Side-chain substitutions in a minibinder against a GreA/GreB family elongation factor

The target is a GreA/GreB family elongation factor from Sporocytophaga, possibly a single domain of it.

Target sequence: MKKEIVLSRQDYDLITNLIKNTPSDFSQYSLKKLSTELRSAKVLEGENLPEDVIRVNSEVEIFDEKEKKSMTFKLVPPSVANLKENKLSILAPLGSAIIGYRKGDLVEWEVPAGKKVFKIKEVRNS

Starting binder sequence: SRAFIEFMEGMLYLLRVIEDFLEKGEEVKDMLKLNLELSLKRAREGRFPESIEDPDKKEAYDNVVENVQNLSEEDVRLLADAVEEYIDRN

Modelled complex:
């Protein structure tokens, strides 16, 4: 169920170009999930993108199901990332895991301590 | 590879931001801890830990991996130093 992410044409093109310019050995290990999701992504023209879809410049709140904690950050292009201002790159591990997901979706990823599951709790697009 | 070096540069930035919070006695934000956990997974996949020869820095790496929820400034600083040295060599 979690293989069809939704992207604007602009975001699809941006992400595809960023991944295309990444060396294949690293992209296979670090961006494999995103690359797979892009192959089946639903790409919509601007005004047709639902308001609850995570896109470039979205402000996102995620909920850690295990720790029962919320986190809020803004998802931005790599060139304007700023961790002290909670601006997270779309290519950072967290950003690449959630781009194109919608409010209410569950996202699973692996960390050294095991699996983590996050819920996309809120998405604000302006 | 160049992409891995760019990732490691991002990880270094993350570690120095965390170090700054710890130095000032401020609570490290949960988002930063999560980014660190994910970054440590990627760094291990890229075999960064195998490159650390300094015993104190290797111990700092192990401590950070095991204690992301309760980080030591010294361990974070030593790990950041190890990452910086890795970047400089490659």
């Amino acid at each position: 169920m979690k293989k069809e992410i939704v992207l604007s044409r602009q975001d699809y093109d941006l992400i595809t170009n960023l991944i295309k310019n990444t060396p294949s050995d690293f992209s296979q290990y670090s961006l494999k999930k995103l690359s797979t999701e892009l192959r089946s992504a639903k790409v919509l023209e601007g005004e047709n993108l639902p308001e609850d879809v995570i896109r470039v410049n979205s402000e996102v709140e995620i909920f850690d199901e295990k720790e029962k904690k919320s986190m809020t950050f803004k998802l931005v292009p790599p060139s304007v990332a700023n961790l002290k201002e909670n601006k997270l790159s779309i290519l950072a591990p967290l950003g690449s895991a959630i781009i194109g997901y919608r409010k209410g979706d569950l996202v699973e990823w692996e960390v050294p301590a095991g699996k983590k599951v996050f819920k996309i709790k809120e998405v604000r697009n302006s | 590879s160049r992409a891995f070096i760019e990732f490691m540069e991002g990880m270094l930035y993350l570690l120095r931001v965390i170090e700054d919070f710890l130095e000032k006695g401020e609570e490290v934000k949960d988002m930063l801890k999560l980014n660190l956990e994910l970054s440590l997974k990627r760094a291990r996949e890229g075999r960064f830990p195998e490159s650390i020869e300094d015993p104190d820095k290797k111990e700092a790496y192990d401590n950070v991996v095991e204690n992301v929820q309760n980080l030591s400034e010294e361990d974070v600083r030593l790990l950041a130093d190890a990452v910086e040295e890795y970047i400089d060599r490659n």

All structures and outcomes described here are computed predictions, and none has been tested by experiment.

The first trial makes the binder substitution Lys41Gln, and predicted binding is enhanced. In the binder's second helix, glutamine lies against target Glu110, Val111 and Pro112, just as lysine did, so a positive charge appears unnecessary here. Nearby, binder Glu45 gains a hydrogen bond to the backbone of target Tyr29, which may contribute. This variant becomes the current lead.

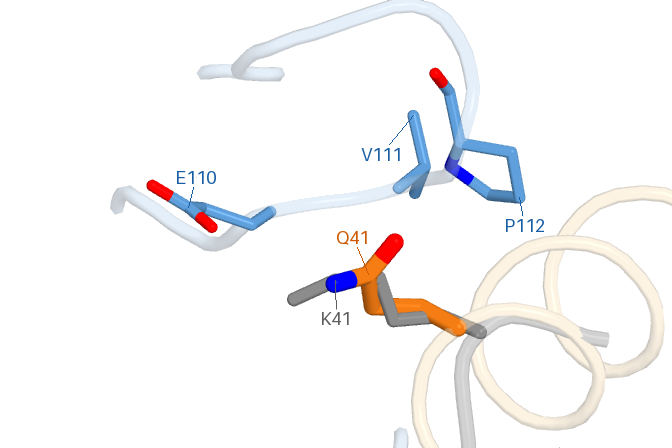
Lys41Gln beside target Glu110, Val111 and Pro112, with the old side chain in gray, the new one in orange and target residues in blue. The close-ups each come from a single predicted structure, whose polar contacts are dashed; only those that persist from model to model count as bonds in the text.

After Asp20Asn/Gly46Ala, the binder is expected to lose affinity relative to the current lead. Asp20, in the first helix, forms a salt bridge with target Lys84, whereas neutral asparagine only grazes it. Ala46 adds contact with target Tyr29, but binder Glu45 loses its hold there. The missing charge pair is a plausible cause, though neither substitution is tested alone.

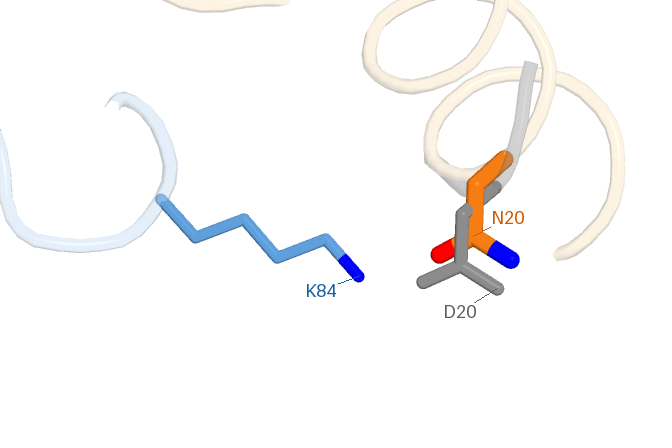
Asp20Asn with target Lys84.

With Glu45Met, modelled binding weakens. Despite lying near the like-charged target Glu110, this second-helix glutamate rests against Tyr29 and hydrogen-bonds to its backbone. Methionine makes no lasting contact, suggesting that the polar link is worth more than relief from repulsion.

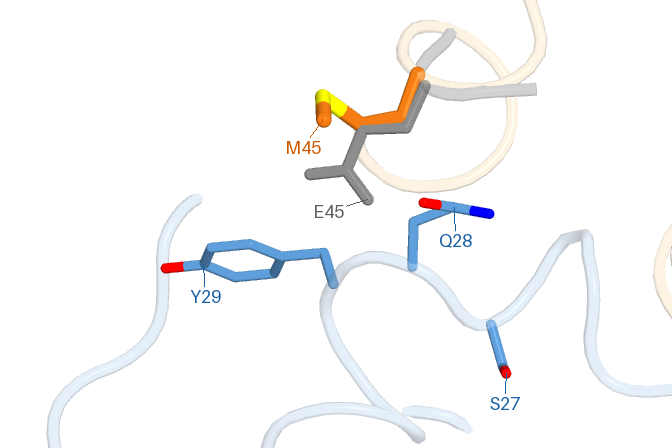
Glu45Met near target Ser27, Gln28 and Tyr29.

The next trial introduces Phe7Tyr in the first helix, and predicted binding is diminished. Phenylalanine only brushes target Gln28 and Pro93, while tyrosine sits more fully against Phe26 and Pro93. However, binder Arg42 loses target Gln28 and Glu45 loses its backbone hydrogen bond, so the added hydroxyl may unsettle its neighbors.

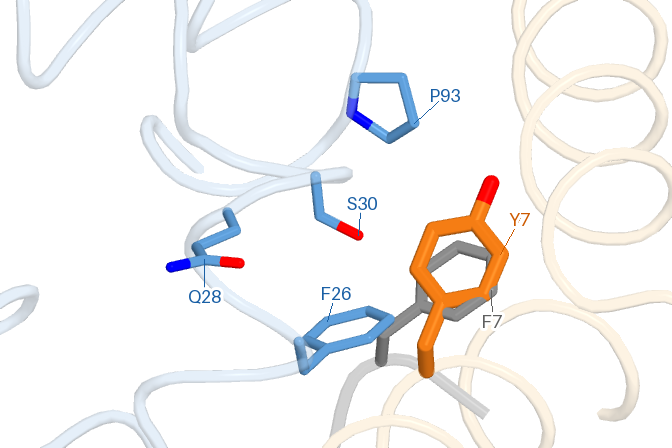
Phe7Tyr among target Phe26, Gln28, Ser30 and Pro93.

After Phe7Ile, computed affinity is about level with the current lead. Isoleucine meets target Leu31, and binder Asn35, Arg42 and Glu45 gain hydrogen bonds without any net benefit. An aromatic ring seems dispensable here, but the substitution is not retained.

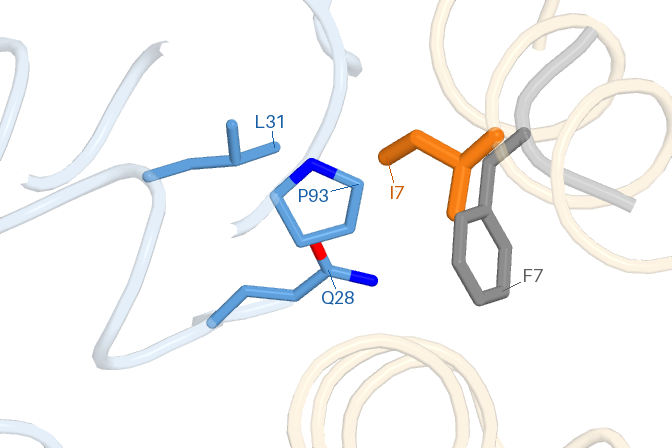
Phe7Ile near target Gln28, Leu31 and Pro93.

With Phe4Tyr/Leu34Trp, predicted binding weakens sharply. Leu34, in the second helix, nestles against target Met71, Leu94 and Phe118. Tryptophan reaches Ile62 and Trp109 but gives up Leu94, while Tyr4 in the first helix makes fuller contact with target Phe26. Binder Tyr13 also loses its hydrogen bond to the backbone of target Leu83. The bulky indole may displace the binder, although Tyr4 could share responsibility.

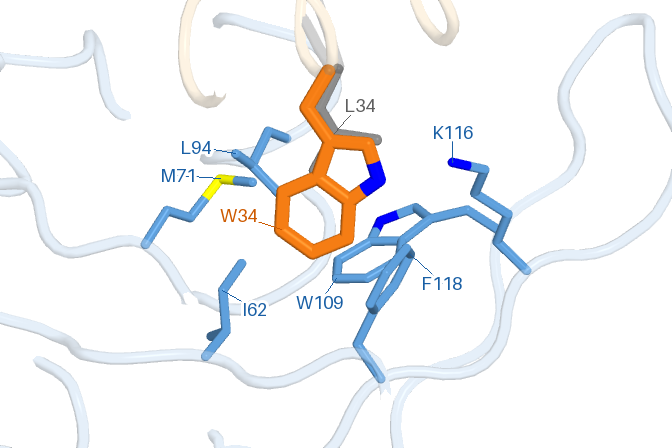
Leu34Trp among target Ile62, Met71, Leu94, Trp109 and Phe118.

The pair Leu32Asn/Val65Glu diminishes predicted binding. Leu32, in the second helix, makes a hydrophobic contact with target Leu83 that asparagine largely forfeits. In the third helix, Glu65 still touches target Pro112, as valine did, but brings a charge to that nonpolar ring. Either change could be costly.

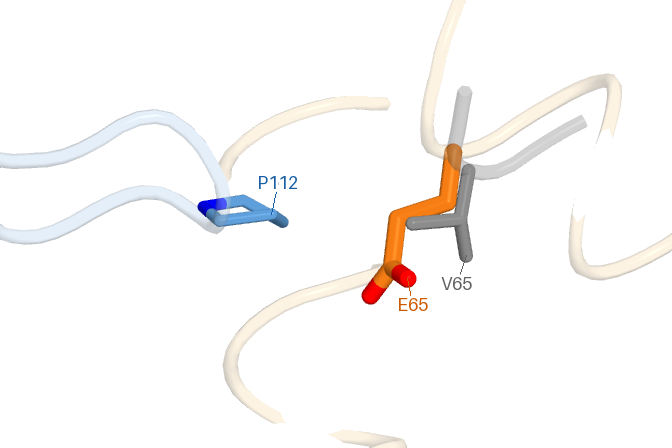
Val65Glu beside target Pro112.

After Leu38Arg, a large loss in affinity is expected. This second-helix leucine sits in a hydrophobic patch formed by target Pro93, Leu94, Trp109 and Val111. The arginine variant cannot be placed reliably on the target, so its contacts are unknown. Burying a long, charged side chain in such a patch is probably prohibitive.

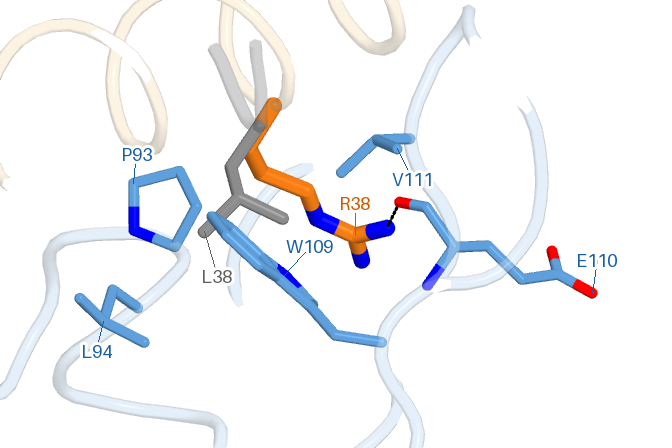
Leu38Arg with target Pro93, Leu94, Trp109 and Val111.

With Leu32Lys, modelled binding weakens severely. Lysine keeps contact with target Leu83 and hydrogen-bonds to its backbone and to Asn86. Yet binder Tyr13 loses its own bond to Leu83, and binder Lys29 loses those to target Lys84 and Asn86. The lysine appears to compete with an established network along this target loop.

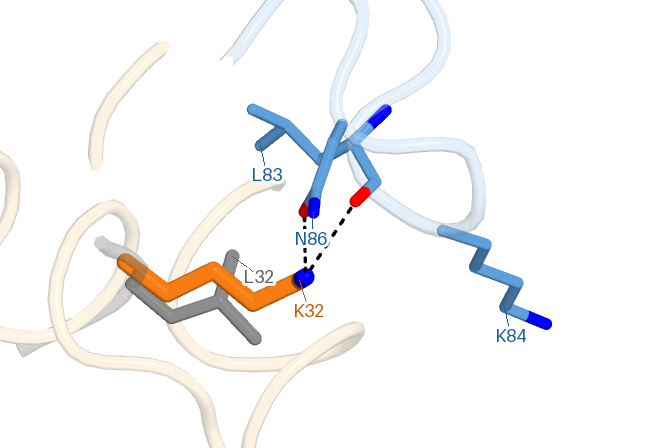
Leu32Lys beside target Leu83, Lys84 and Asn86.

The following trial combines Phe21Ile/Arg42Gly, and predicted binding is diminished. Arg42 touches target Gln28 and Pro93 and hydrogen-bonds to Ser30. Glycine supplies none of this and tends to destabilize helices. In the first helix, Ile21 loses the marginal contact that phenylalanine had with target Lys84. Position 42 is the likelier cause, though it is not isolated.

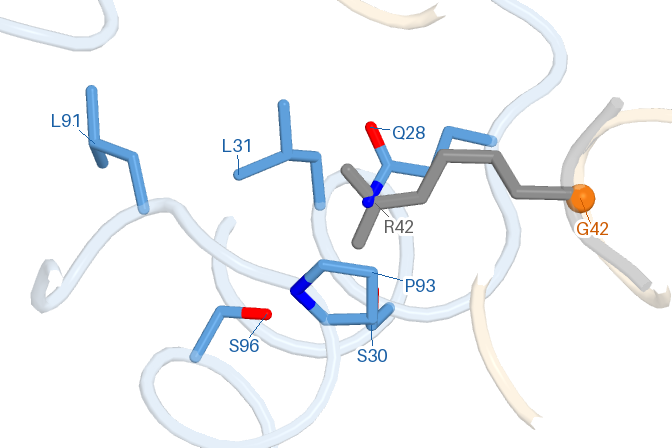
Arg42Gly near target Gln28, Ser30 and Pro93.

After Leu32Asn alone, computed affinity falls below that of the current lead. Contact with target Leu83 again fades, and binder Tyr13 loses its hydrogen bond to that residue. The asparagine is therefore harmful without Val65Glu, presumably because a short polar group covers Leu83 poorly.

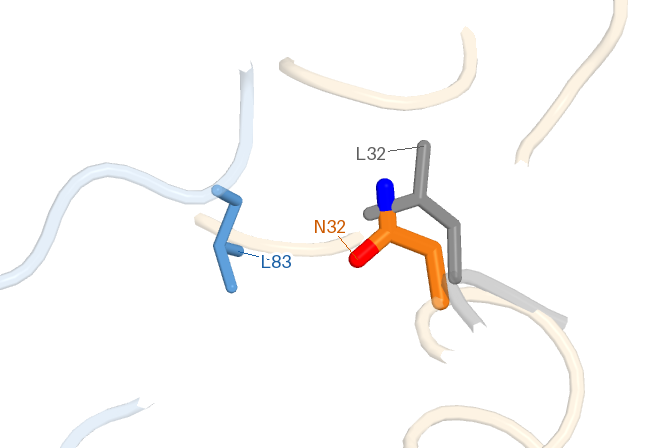
Leu32Asn beside target Leu83.

With Asp30Met, predicted binding weakens. Near the start of the second helix, aspartate touches target Met71, while methionine touches both Met71 and Lys69. It offers no negative charge to that lysine, however, with which Asp30 forms a salt bridge in the starting design. Binder Arg42 and Glu45 also lose contacts with target Gln28 and Tyr29.

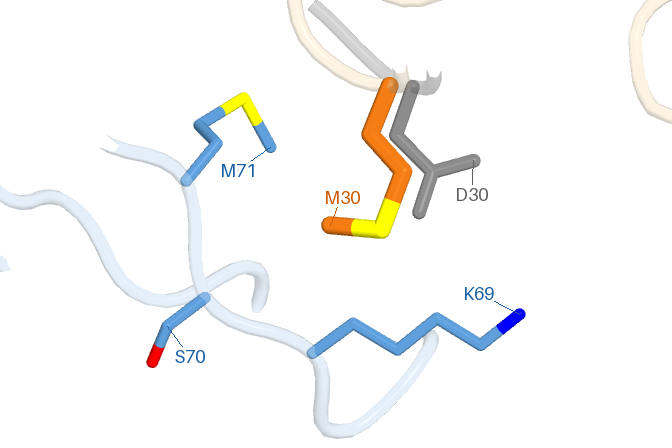
Asp30Met near target Lys69, Ser70 and Met71.

The substitutions Ala3Val/Glu45Leu diminish modelled binding. At the binder's amino terminus, valine keeps target Thr22 but exchanges Phe26 for Asn21. Leu45 touches target Gln28, but its side chain cannot hydrogen-bond to the Tyr29 backbone. This echoes Glu45Met, although Val3 may contribute.

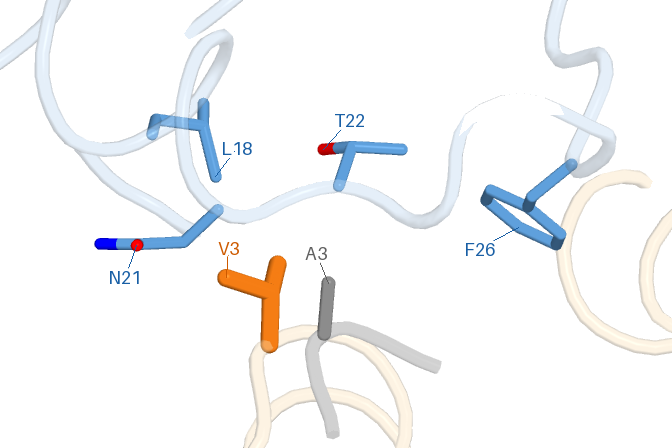
Ala3Val among target Leu18, Asn21, Thr22 and Phe26.

After Ser39Thr/Arg42Asp, both in the second helix, the binder is expected to gain affinity over the current lead. Threonine, like serine, only skims target Pro93. Asp42 gives up Pro93 but keeps Gln28 and the hydrogen bond to Ser30, and it adds bonds to the backbones of Tyr29 and Ser30. A short carboxylate is well suited to exposed backbone amides, and it may take over from Glu45, whose bond to Tyr29 disappears. Binder Asn35 also gains a bond to the backbone of target Leu94. The credit cannot be divided, and both substitutions enter the current lead.

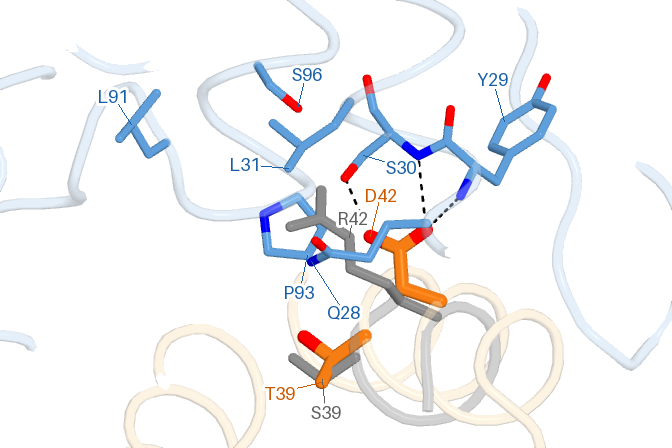
Ser39Thr/Arg42Asp near target Gln28, Tyr29, Ser30 and Pro93.

With Lys33Tyr, predicted binding weakens. Replacing this second-helix lysine removes a like charge near target Lys69, which might seem helpful, but tyrosine finds no stable partner. The contacts do not explain the loss.

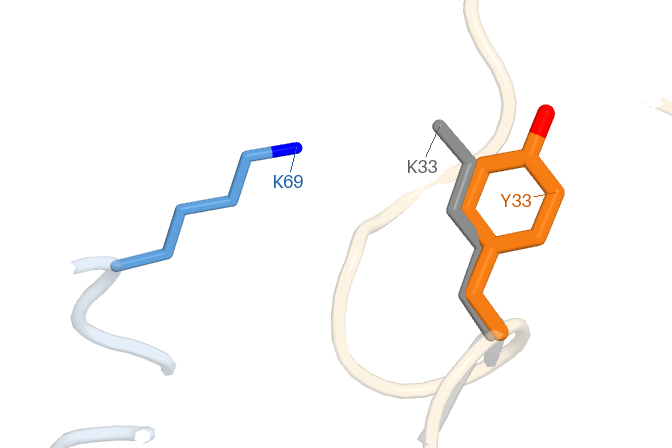
Lys33Tyr near target Lys69.

Another trial pairs Phe21Arg/Met31Trp, and predicted binding is greatly diminished. Met31, in the second helix, lies against target Met71, Phe73 and Asn86, and tryptophan extends this contact to Leu83 and Leu88. Arg21, however, brings a positive charge to the edge of target Lys84, and the salt bridge from binder Asp20 to that lysine disappears.

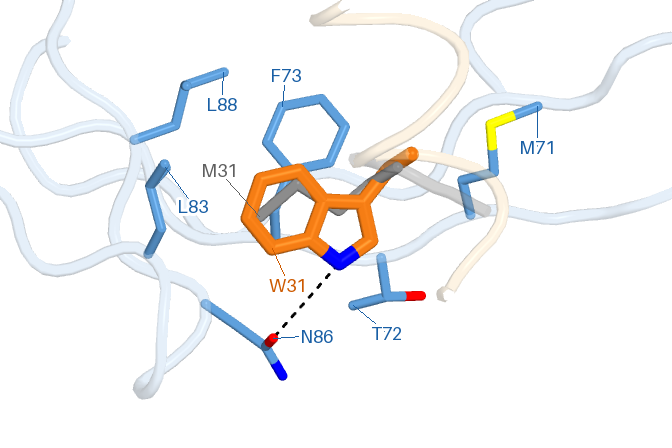
Met31Trp among target Met71, Phe73, Leu83, Asn86 and Leu88.

After Met31Trp alone, computed affinity rises above that of the current lead. The indole again spans target Met71, Phe73, Leu83 and Leu88, apparently filling this hydrophobic surface better than methionine, and now also hydrogen-bonds to Asn86. Binder Lys29 loses its bond to the backbone of target Lys84, but the Asp20 salt bridge survives. The preceding loss thus points to Arg21, and Trp31 is carried forward.

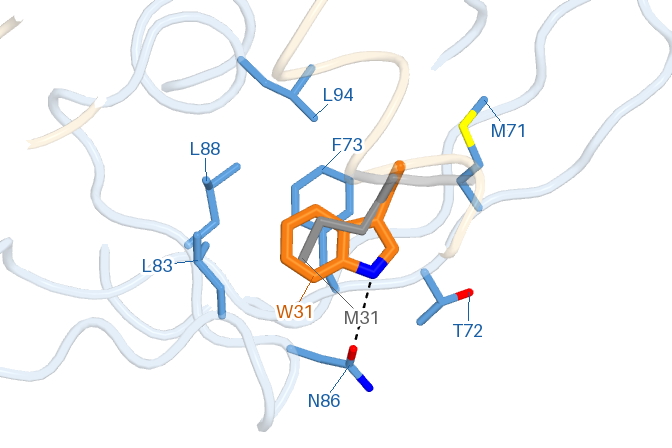
Met31Trp with target Met71, Phe73, Leu83, Asn86, Leu88 and Leu94.

With Leu32Ala, modelled binding weakens. Alanine scarcely reaches target Leu83, and binder Tyr13 loses both its contact and its hydrogen bond there. Taken with asparagine and lysine, this suggests that the position needs both size and nonpolar character, perhaps partly to keep Tyr13 engaged.

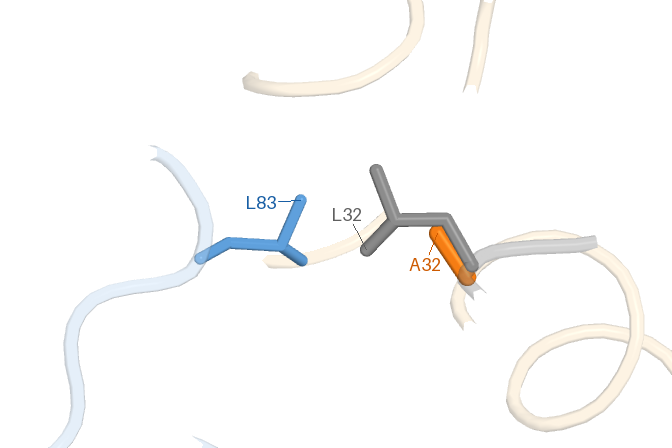
Leu32Ala beside target Leu83.

The substitution Asp30Tyr greatly diminishes predicted binding. In the current lead, Asp30 forms a salt bridge with target Lys69. Tyrosine keeps contact with Lys69 and Met71 and adds a hydrogen bond to Asp64, but it lacks the charge. As with methionine, extra bulk seems a poor exchange for the carboxylate.

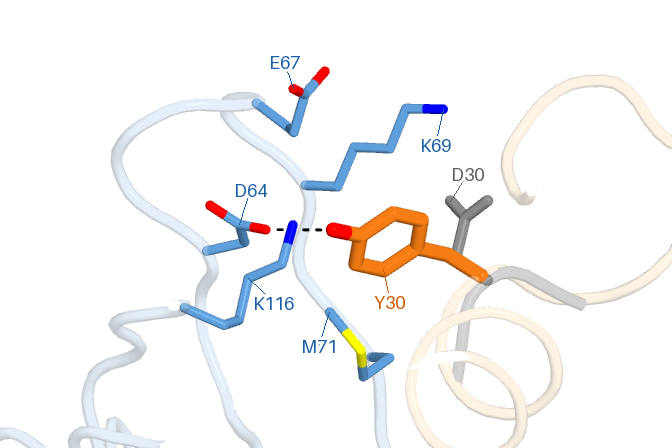
Asp30Tyr near target Asp64, Lys69 and Met71.

The best design overall carries Met31Trp/Ser39Thr/Lys41Gln/Arg42Asp. It is predicted to bind far better than the starting design, and its interface is modelled with confidence.

Final binder sequence: SRAFIEFMEGMLYLLRVIEDFLEKGEEVKDWLKLNLELTLQDAREGRFPESIEDPDKKEAYDNVVENVQNLSEEDVRLLADAVEEYIDRN

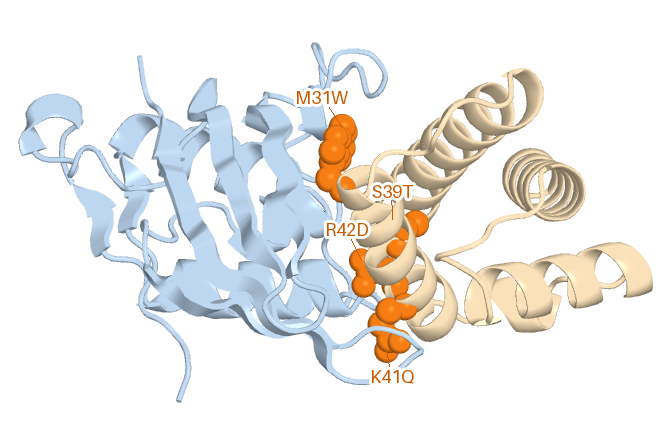
The final complex, with the target in pale blue, the binder in pale orange and the side chains that differ from the start as orange spheres.

The predictions favor an interface carried mainly by the binder's second helix, with a hydrophobic center. Position 31 benefits from tryptophan against target Met71, Phe73, Leu83 and Leu88. Leucine is favored at 32 against Leu83, at 38 against the patch around Pro93 and Trp109, and, less certainly, at 34 against Met71, Leu94 and Phe118.

Around this center, the models prefer polar partners: Asp30 for target Lys69, probably Asp20 for Lys84, Gln41 beside Glu110 and Val111, and Asp42, accompanied by Thr39, for Tyr29 and Ser30. Binder Tyr13 appears worth preserving for its bond to the Leu83 backbone. The predictions disfavor arginine at 38 or 21, small or polar residues at 32, bulky neutral residues at 30, tyrosine at 7 or 33, and hydrophobic replacements for Glu45 while it bonds to target Tyr29. Added contacts often bring no predicted gain when they cost an existing salt bridge or backbone hydrogen bond.